# Reading a Binding Site Built Around a Tryptophan

Picture a tryptophan lying exposed on a protein's surface: broad, flat and mostly greasy, with one polar N–H on its ring. What should a binder set against it, and what should surround that contact? The protein is the alpha-isopropylmalate synthase regulatory domain-containing protein from Methylomonas koyamae. Enzymes of this family work in leucine biosynthesis.

Every structure and outcome below is a model's prediction; nothing here was measured in the laboratory.

Target sequence: MVQRQADAEGGEIGHAQIWRLFKAAYLEANAPLLYLGHRLSDSAGGQRIELDLHWRGVARCLVGAGNGPLDAAVAALAALDYAVTIRSYEERSLGPSHHGGDAQACAFVELAGPDSRTGYGVGIDDNLVTASIKALVSGINRLVG

Starting binder sequence: SLDDELRELLEALNIYNKYEKYIKEHGSDDPEDKQQLQVIGIALEAMMKSFLKRYEEELKKQQ

Predicted starting complex, target first:
């Protein structure tokens, strides 16, 4: 992908263009699933999530519950006609927290789709839960699209 | 499939290497450059772990 972009432009590309390609592939994969926001609440024995999103161009508000926010989000997304499971999940802090700046969380998920296909999603946000949901959305879009 | 995972791993590795080479050759005065490389590196590390786990599972099936 990056190699093809450089060839098409007839020369060496800068690191900003390389970053733009990575963003488009992983961070800004916004179709057919567009994440708009979420709300979390506590429930007995777990958490409940409401997801505001567009699925295949249609506005949806999906509700799920689970032991934590990511489990609840996967449960909510089960209402879509494309079911996934999480095979692995990783998270990292991107900035030094001791400097007091705007530290961001980076979440990575590996998803298994309906036909044994696998896909990876990446999400970045100041809030870890939001980063995790963005990673789910990224991974689903990479599997479907 | 293991082939799909390998393809994505190699793509991520290629992206990481090109970004890192650019920074080494041109330097960086933008703190976002290091953060962006770190994001790509996290993705690469996670894909490597997943690939190795699946590869080990395939070897066990051959026994």
């Amino acid at each position: 992908m990056v190699q093809r972009q450089a060839d098409a432009e007839g020369g060496e590309i800068g690191h900003a263009q390389i970053w733009r390609l990575f963003k488009a592939a992983y961070l800004e994969a916004n179709a057919p699933l567009l994440y708009l926001g979420h709300r979390l609440s506590d429930s007995a024995g777990g958490q409940r999530i409401e997801l505001d999103l567009h699925w295949r161009g249609v506005a949806r508000c999906l509700v799920g519950a689970g032991n934590g926010p990511l489990d609840a989000a996967v449960a909510a997304l089960a209402a879509l006609d494309y079911a996934v499971t999480i095979r692995s999940y990783e998270e990292r802090s991107l900035g030094p927290s001791h400097h007091g700046g705007d530290a961001q969380a980076c979440a990575f998920v590996e998803l298994a789709g309906p036909d044994s296909r696998t896909g990876y999603g990446v999400g970045i946000d100041d809030n870890l839960v939001t980063a995790s949901i963005k990673a789910l959305v990224s991974g689903i879009n990479r599997l479907v699209g | 499939s293991l082939d799909d995972e390998l393809r994505e791993l190699l793509e991520a590795l290629n992206i990481y290497n090109k970004y890192e080479k650019y920074i080494k050759e041109h330097g960086s005065d933008d703190p976002e450059d290091k953060q962006q490389l770190q994001v790509i590196g996290i993705a690469l590390e996670a894909m490597m772990k997943s690939f190795l786990k699946r590869y080990e599972e395939e070897l066990k099936k051959q026994q």

The tryptophan is Trp19 of the target. Near it lie Phe22 and Ile18, and further along come Tyr26, Phe108 and Tyr120. Charged residues border this greasy surface: Arg87, Arg92 and Arg142 are positive, Glu90 and Glu110 negative. The binder is a 63-residue minibinder that meets the site with two helices. Its second helix lays Val39 and Ile40 against Trp19 and Phe22, while Met47 reaches Tyr26 and Tyr120. The starting design is the first "best design so far", and it is replaced only when a trial is predicted to improve on it.

## 1. Binder positions 36 and 47

On the binder's second helix, Gln36 rests on the target's Trp19 and Met47 on Tyr26 and Tyr120. Does p.Gln36His/p.Met47Leu leave the target bound more firmly than the best design so far does?

Result: No, less firmly, by prediction, so the starting design stays. The model settles on no reliable arrangement, and new contacts can't be read. Leucine's shorter reach at 47 may matter, but the pair doesn't separate the two mutations.

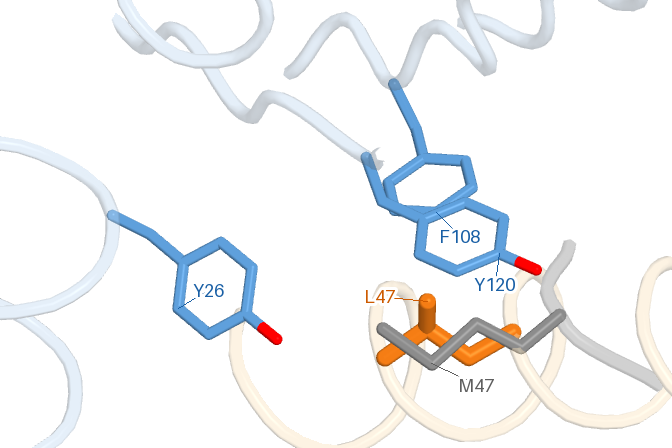
Close-up of p.Met47Leu, with the old side chain gray, the new one orange, and the target's Tyr26, Phe108 and Tyr120 blue. In every panel, a dashed line is a polar contact in that particular model; the discussion ignores those that don't recur across predictions.

## 2. Binder positions 43 and 50

Ala43 is a small residue tucked against the target's Phe22 and Phe108. Ser50, further along the same helix, hydrogen-bonds to Glu110 and Tyr120. Should we expect p.Ala43Tyr/p.Ser50Tyr to boost binding?

Result: No, a decline is expected, and the starting design remains. The placement of this variant is too uncertain to give contacts. A plausible inference is crowding, since tyrosine is far bulkier than alanine or serine. Which site suffers more is unknown.

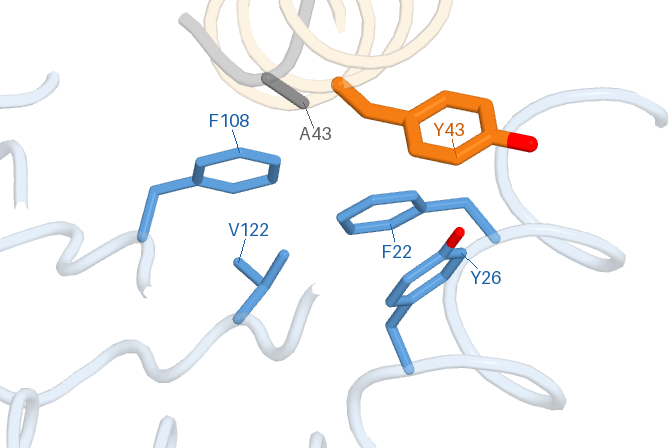
Close-up of p.Ala43Tyr with the target's Phe22, Tyr26, Phe108 and Val122.

## 3. Binder positions 15 and 40

Ile15, on the first helix, only grazes the target's Ile18. Ile40, on the second, sits firmly on Trp19 and Phe22. With p.Ile15Arg/p.Ile40Met, does the binder bind the target better or worse than the best design so far?

Result: Worse, the prediction says, and nothing is carried forward. No dependable pose emerges. Arginine brings a charge towards greasy Ile18, which may be costly, though the methionine could equally share the blame.

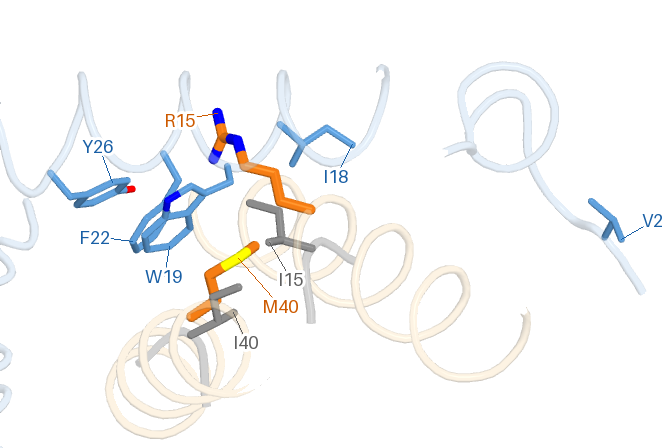
Close-up of p.Ile15Arg/p.Ile40Met with the target's Val2, Ile18, Trp19, Phe22 and Tyr26.

## 4. Binder positions 8 and 49

Glu8, on the first helix, touches the target's Tyr26 and Tyr120 and forms a salt bridge with Arg142. Lys49, on the second, lies near Arg92, a residue of the same charge. Is p.Glu8Lys/p.Lys49Gln a gain or a loss for binding?

Result: Seemingly a loss, as modelled, and the starting design holds its place. The new interface can't be read with any trust. Lysine at 8 would set positive against positive at Arg142, a likely penalty, but the trial doesn't isolate it.

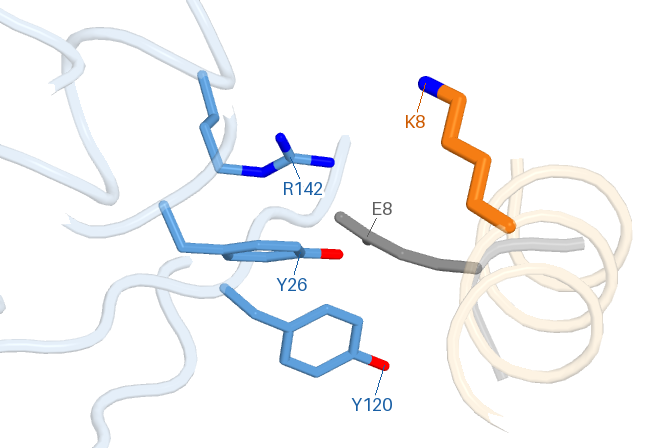
Close-up of p.Glu8Lys, the variant laid onto the earlier design's pose, with the target's Tyr26, Tyr120 and Arg142.

## 5. Binder positions 40 and 54

Ile40 again covers Trp19 and Phe22. Arg54, late in the second helix, pairs with the target's Glu110 while lying against Arg87, whose charge matches its own. Could p.Ile40Leu/p.Arg54Lys give the binder a tighter hold on the target?

Result: No, a looser hold is predicted, and the best design so far is unchanged. The model offers no firm placement to inspect. Both swaps are conservative, one greasy for greasy and one positive for positive, so the contacts leave this decline unexplained.

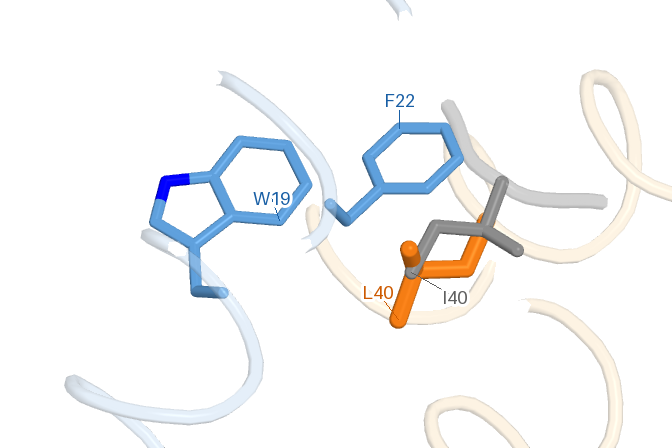
Close-up of p.Ile40Leu with the target's Trp19 and Phe22.

## 6. Binder position 45

Glu45, on the second helix, forms a salt bridge with the target's Arg92. Here one mutation stands alone, and it removes the charge. Which direction does the affinity for the target move with p.Glu45Gln?

Result: Nowhere; it is predicted to stay put, and the starting design is kept. Gln45 hydrogen-bonds to Arg92 in place of the salt bridge. The inference is that a polar partner is enough here.

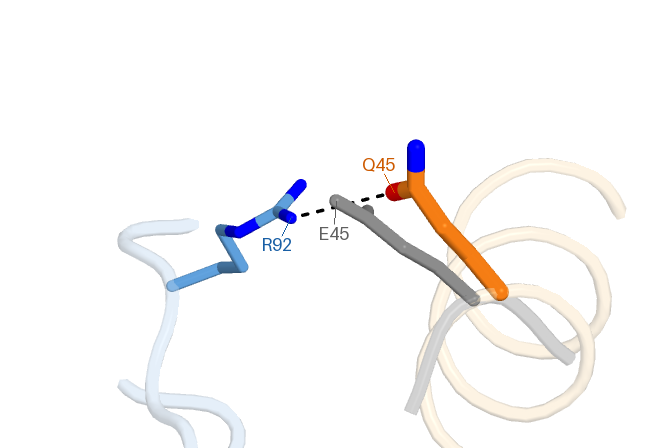
Close-up of p.Glu45Gln with the target's Arg92.

## 7. Binder positions 36 and 43

Gln36 lies on Trp19, and Ala43 nestles against Phe22 and Phe108. One mutation adds an aromatic ring, the other a negative charge. Does p.Gln36Tyr/p.Ala43Glu hold the target more firmly than the best design so far?

Result: No, less firmly, according to the prediction, and neither mutation is kept. The binding arrangement is left unresolved. A charge beside two phenylalanines is a reasonable suspect, yet the tyrosine can't be cleared.

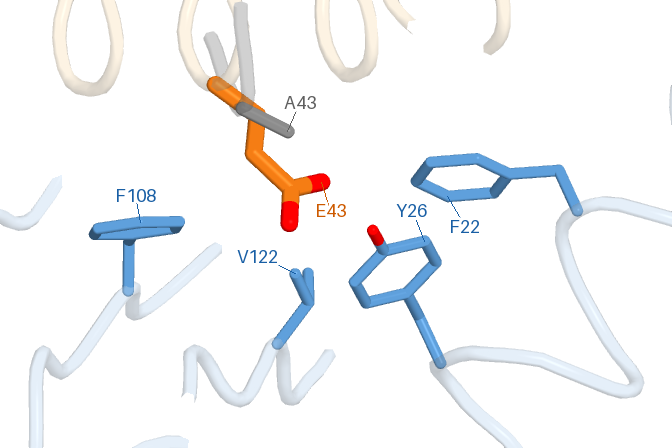
Close-up of p.Ala43Glu, the variant laid onto the earlier design's pose, with the target's Phe22, Tyr26, Phe108 and Val122.

## 8. Binder position 11

Glu11, on the first helix, makes only slight contact with the target's Met1. Should we expect p.Glu11Ile to boost binding?

Result: No, no change is expected, and the starting design stays. Ile11 finds no lasting contact on the target, while Gln35 of the binder gains a hydrogen bond to Gln104. Position 11 probably lies too far from the main contacts to count for much.

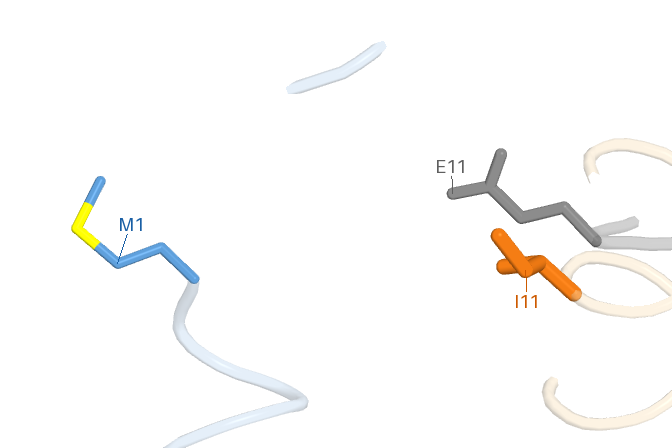
Close-up of p.Glu11Ile with the target's Met1.

## 9. Binder positions 8 and 11

Glu8 returns, with its salt bridge to Arg142 and its contacts on Tyr26 and Tyr120. Alongside it is Glu11, still only brushing Met1. Does p.Glu8Arg/p.Glu11Phe bind the target better or worse than the best design so far?

Result: Worse, in the model's estimate, so the starting design continues. Its contacts can't be assigned reliably. Arginine at 8 would face Arg142 with a matching charge, a likely cost, though Phe11 changes at the same time.

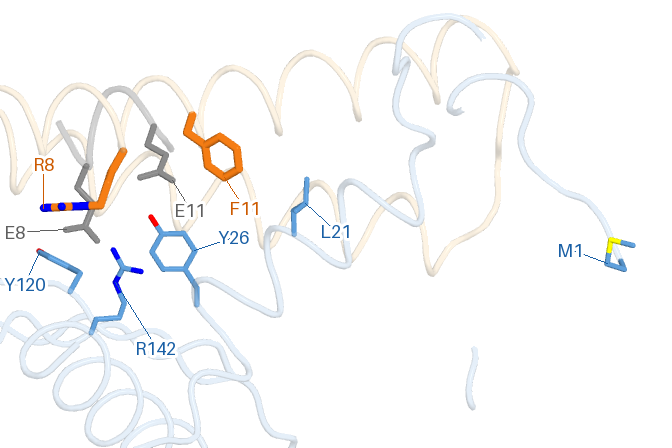
Close-up of p.Glu8Arg/p.Glu11Phe with the target's Met1, Leu21, Tyr26, Tyr120 and Arg142.

## 10. Binder position 5

Glu5, near the start of the first helix, is pulled two ways: it forms a salt bridge with the target's Arg87 but sits close to the like-charged Glu110. Is p.Glu5Ala a gain or a loss for binding?

Result: Seemingly a gain, by prediction, and p.Glu5Ala is carried forward as the best design so far. Ala5 now rests on Tyr120, and the binder's Arg54 gains a hydrogen bond to Thr118. Relief from the repulsion at Glu110 may outweigh the lost salt bridge.

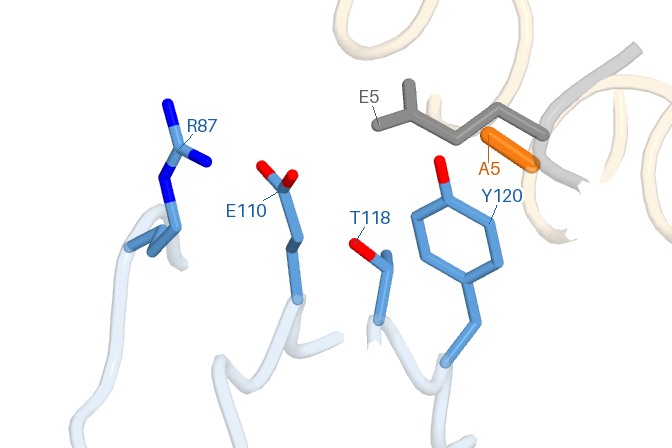
Close-up of p.Glu5Ala with the target's Arg87, Glu110, Thr118 and Tyr120.

## 11. Binder positions 47 and 57

In the design carrying Ala5, Met47 touches Tyr26, Phe108 and Tyr120, and Glu57, near the end of the second helix, pairs with Arg87. Could p.Met47Phe/p.Glu57Arg give a tighter hold on the target?

Result: No, a looser hold is predicted, and the Ala5 design stays. Phe47 keeps both tyrosines but loses Phe108, which Ile42 picks up. Arg57 has no steady partner. Also gone are Asp4's salt bridge with Arg117, the backbone hydrogen bond between Ser1 and the target's Ser116, and Arg54's packing against Arg87. Reversing the charge at 57 probably hurts, but the phenylalanine's share is unknown.

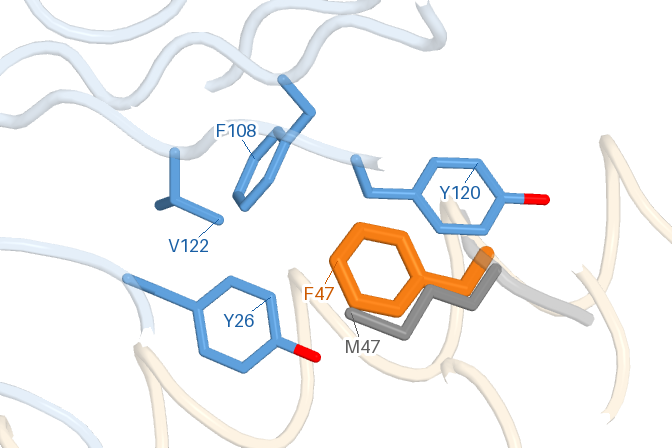
Close-up of p.Met47Phe with the target's Tyr26, Phe108, Tyr120 and Val122.

## 12. Binder position 40

Ile40 still covers Trp19 and Phe22, and this time it changes alone, cut back to a single methyl group. Which way does the affinity for the target move with p.Ile40Ala?

Result: Downward, and by a large margin, in the prediction. The Ala5 design is kept. No trustworthy pose remains to examine. Alanine is probably too small to cover the two aromatic residues.

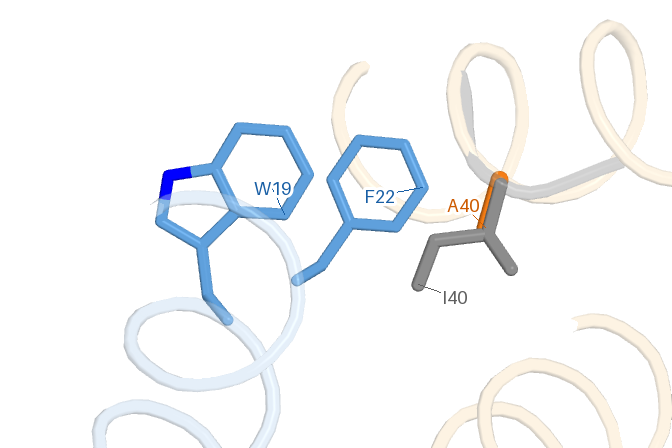
Close-up of p.Ile40Ala with the target's Trp19 and Phe22.

## 13. Binder positions 8 and 47

Glu8 now hydrogen-bonds to Tyr26, touches Tyr120 and pairs with Arg142, while Met47 spans Tyr26, Phe108 and Tyr120. Does p.Glu8Asp/p.Met47His leave the target bound more firmly than the best design so far?

Result: No, far less firmly, as computed, and the Ala5 design remains. The model can't place the complex convincingly. Aspartate keeps the charge but is shorter, and histidine is more polar than methionine. Either could contribute.

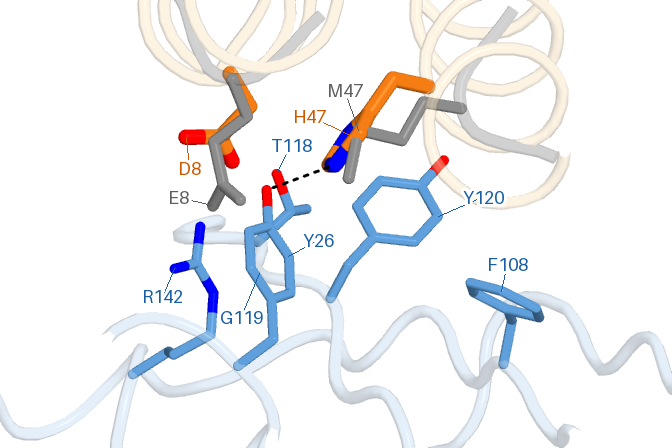
Close-up of p.Glu8Asp/p.Met47His with the target's Tyr26, Phe108, Thr118, Gly119, Tyr120 and Arg142.

## 14. Binder positions 22 and 33

Tyr22, on the first helix, touches the target's Gly14 and His15. Asp33, at the start of the second, also contacts His15 and hydrogen-bonds to it. Should we expect p.Tyr22Trp/p.Asp33Glu to boost binding?

Result: No, no change is expected, and the Ala5 design stays. Trp22 keeps His15 but drops Gly14, and Glu33 preserves both of its contacts. Elsewhere, Asp4's salt bridge with Arg117 and Arg54's hydrogen bond to Thr118 disappear. Aromatic replaces aromatic and acid replaces acid, which may be why little shifts.

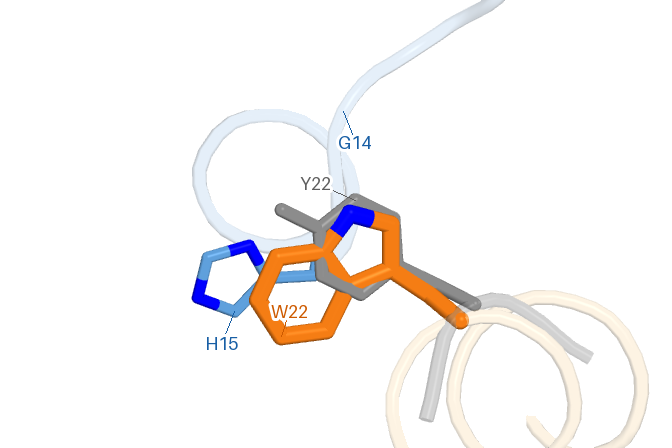
Close-up of p.Tyr22Trp with the target's Gly14 and His15.

## 15. Binder position 47

Met47 is tested alone, and the newcomer is charged. It starts out against Tyr26, Phe108 and Tyr120. Does p.Met47Glu bind the target better or worse than the best design so far?

Result: Worse, and far worse, by prediction; the Ala5 design is retained. The predicted complex is too unsure to yield contacts. A negative charge among three aromatic residues is the likely trouble.

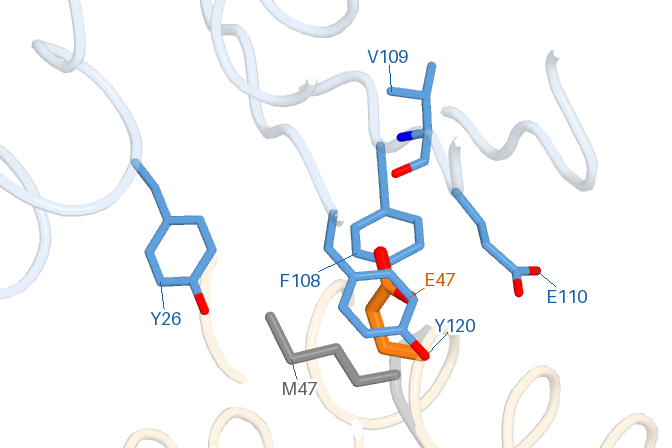
Close-up of p.Met47Glu, the variant laid onto the earlier design's pose, with the target's Tyr26, Phe108, Val109, Glu110 and Tyr120.

## 16. Binder position 18

Lys18, on the first helix, lies along the target's Ile18. Is p.Lys18Arg a gain or a loss for binding?

Result: Seemingly neither; the model calls it a wash, and the Ala5 design goes on. Arg18 keeps the contact with Ile18, although Arg54's hydrogen bond to Thr118 is lost. Both side chains are long and positive, which probably explains the small effect.

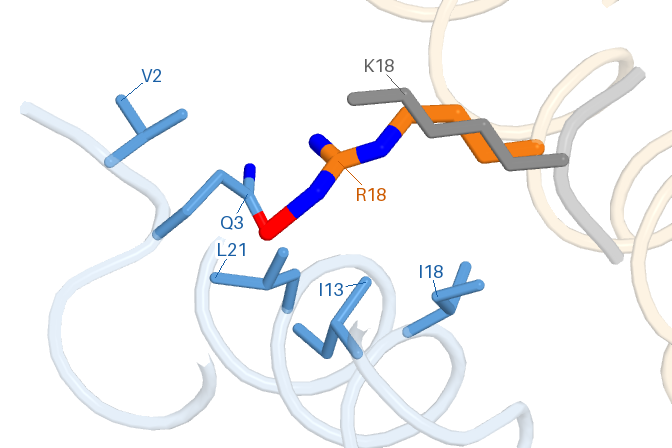
Close-up of p.Lys18Arg with the target's Val2, Gln3, Ile13, Ile18 and Leu21.

## 17. Binder positions 15 and 36

Ile15 makes faint contact with Ile18 and Phe22, and Gln36 rests on Trp19. Could p.Ile15Leu/p.Gln36His give the binder a tighter hold on the target?

Result: Yes, a tighter hold is predicted, and both mutations join Ala5 in the best design so far. Leu15 now sits properly on Val2, Ile18 and Phe22. His36 stays on Trp19 and adds a hydrogen bond to it. Pro31 gains His98, while Asp33 loses its contacts with His15. Fuller greasy contact and a polar link to Trp19 may both help, but the pair shares the credit.

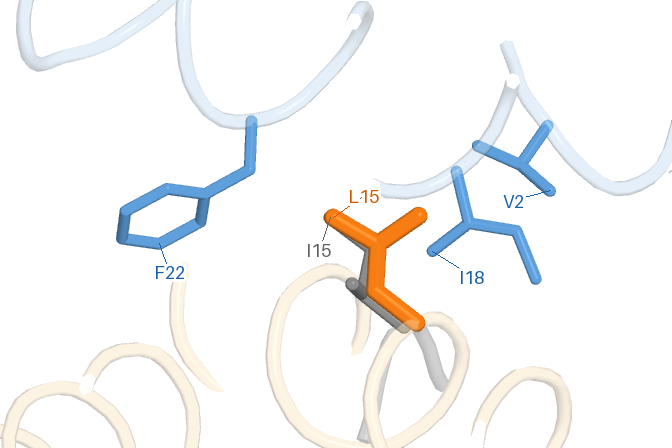
Close-up of p.Ile15Leu with the target's Val2, Ile18 and Phe22.

## 18. Binder positions 39 and 43

Val39 touches Trp19, Phe22, Leu94 and Ile124 of the target, and Ala43 lies against Phe22 and Phe108. Which direction does the affinity move with p.Val39Ile/p.Ala43Glu?

Result: Downward, by a wide margin, in the prediction, so the design with Ala5, Leu15 and His36 stands. Its pose is too doubtful to interpret. Glutamate's charge near the phenylalanines is again the plainer suspect, but Ile39 was not tested apart from it.

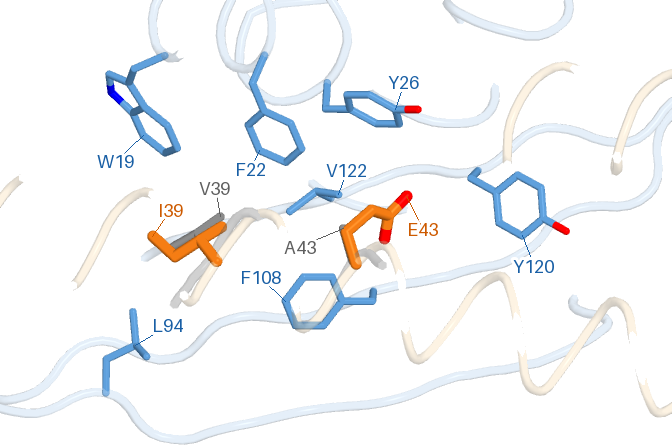
Close-up of p.Val39Ile/p.Ala43Glu with the target's Trp19, Phe22, Tyr26, Leu94, Phe108, Tyr120 and Val122.

## 19. Binder positions 40 and 46

Ile40 covers Trp19 and Phe22, while Ala46, further along the second helix, touches only Phe108. Does p.Ile40Leu/p.Ala46Ile leave the target bound more firmly than the best design so far?

Result: Yes, far more firmly, by prediction, and both mutations are adopted. Leu40 keeps Trp19 and Phe22. Ile46 reaches Glu90, Phe108 and Tyr120. Glu8 adds contact with Gly119 and a side-chain hydrogen bond to the backbone of Tyr120, and Asp4 packs on Arg117. Ala5 leaves Tyr120, Ile42 leaves Cys106 and Ala43 leaves Phe22. The larger greasy side chain at 46 may explain much of this, though Leu40 arrives with it.

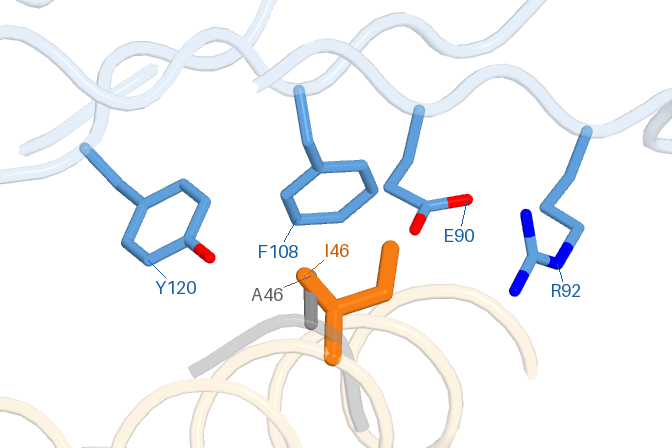
Close-up of p.Ala46Ile with the target's Glu90, Arg92, Phe108 and Tyr120.

## The overall best, and what this target wants

The best design overall carries p.Glu5Ala/p.Ile15Leu/p.Gln36His/p.Ile40Leu/p.Ala46Ile, and it is predicted to bind far better than the starting design.

Final binder sequence: SLDDALRELLEALNLYNKYEKYIKEHGSDDPEDKQHLQVLGIALEIMMKSFLKRYEEELKKQQ

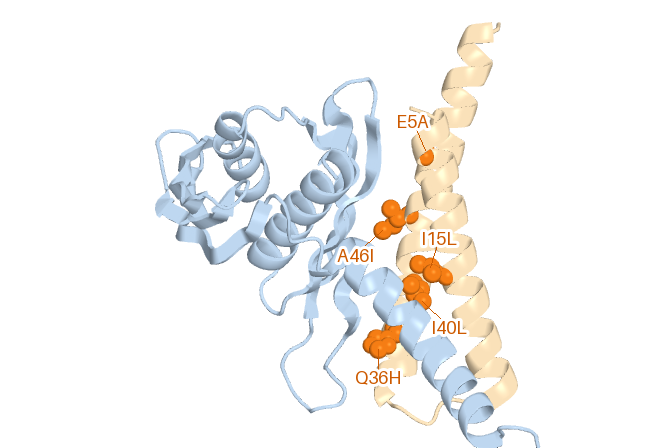
The whole final complex, with the target pale blue, the binder pale orange, and the side chains that differ from the start shown as orange spheres.

The predictions favor a greasy ridge along the binder's second helix. Position 40 needs a sizeable greasy side chain over Trp19 and Phe22: alanine alone is predicted to be ruinous, while leucine appears in both a losing and a winning pair. Position 47 favors methionine against Tyr26 and Tyr120. Glutamate fails there on its own, and leucine, phenylalanine and histidine each sit in losing pairs. Isoleucine at 46 and leucine at 15 look helpful, though each came with a partner. Position 43 seems to want something small and uncharged, a lesson drawn only from pairs.

At the rim, charge must match its neighbor. Glutamate at 8 suits Arg142, and every pair that replaced it is predicted to lose. Position 5, close to Glu110, does better with alanine than with glutamate. Histidine at 36 can both cover Trp19 and hydrogen-bond to it, but it has one losing pair as well as one winning pair. Positions 11, 18 and 45 tolerate the single changes tried, so they offer freedom more than gain.

What to avoid, then, is charge set among the aromatic residues, like charge facing like, and a side chain too small to cover Trp19 and Phe22.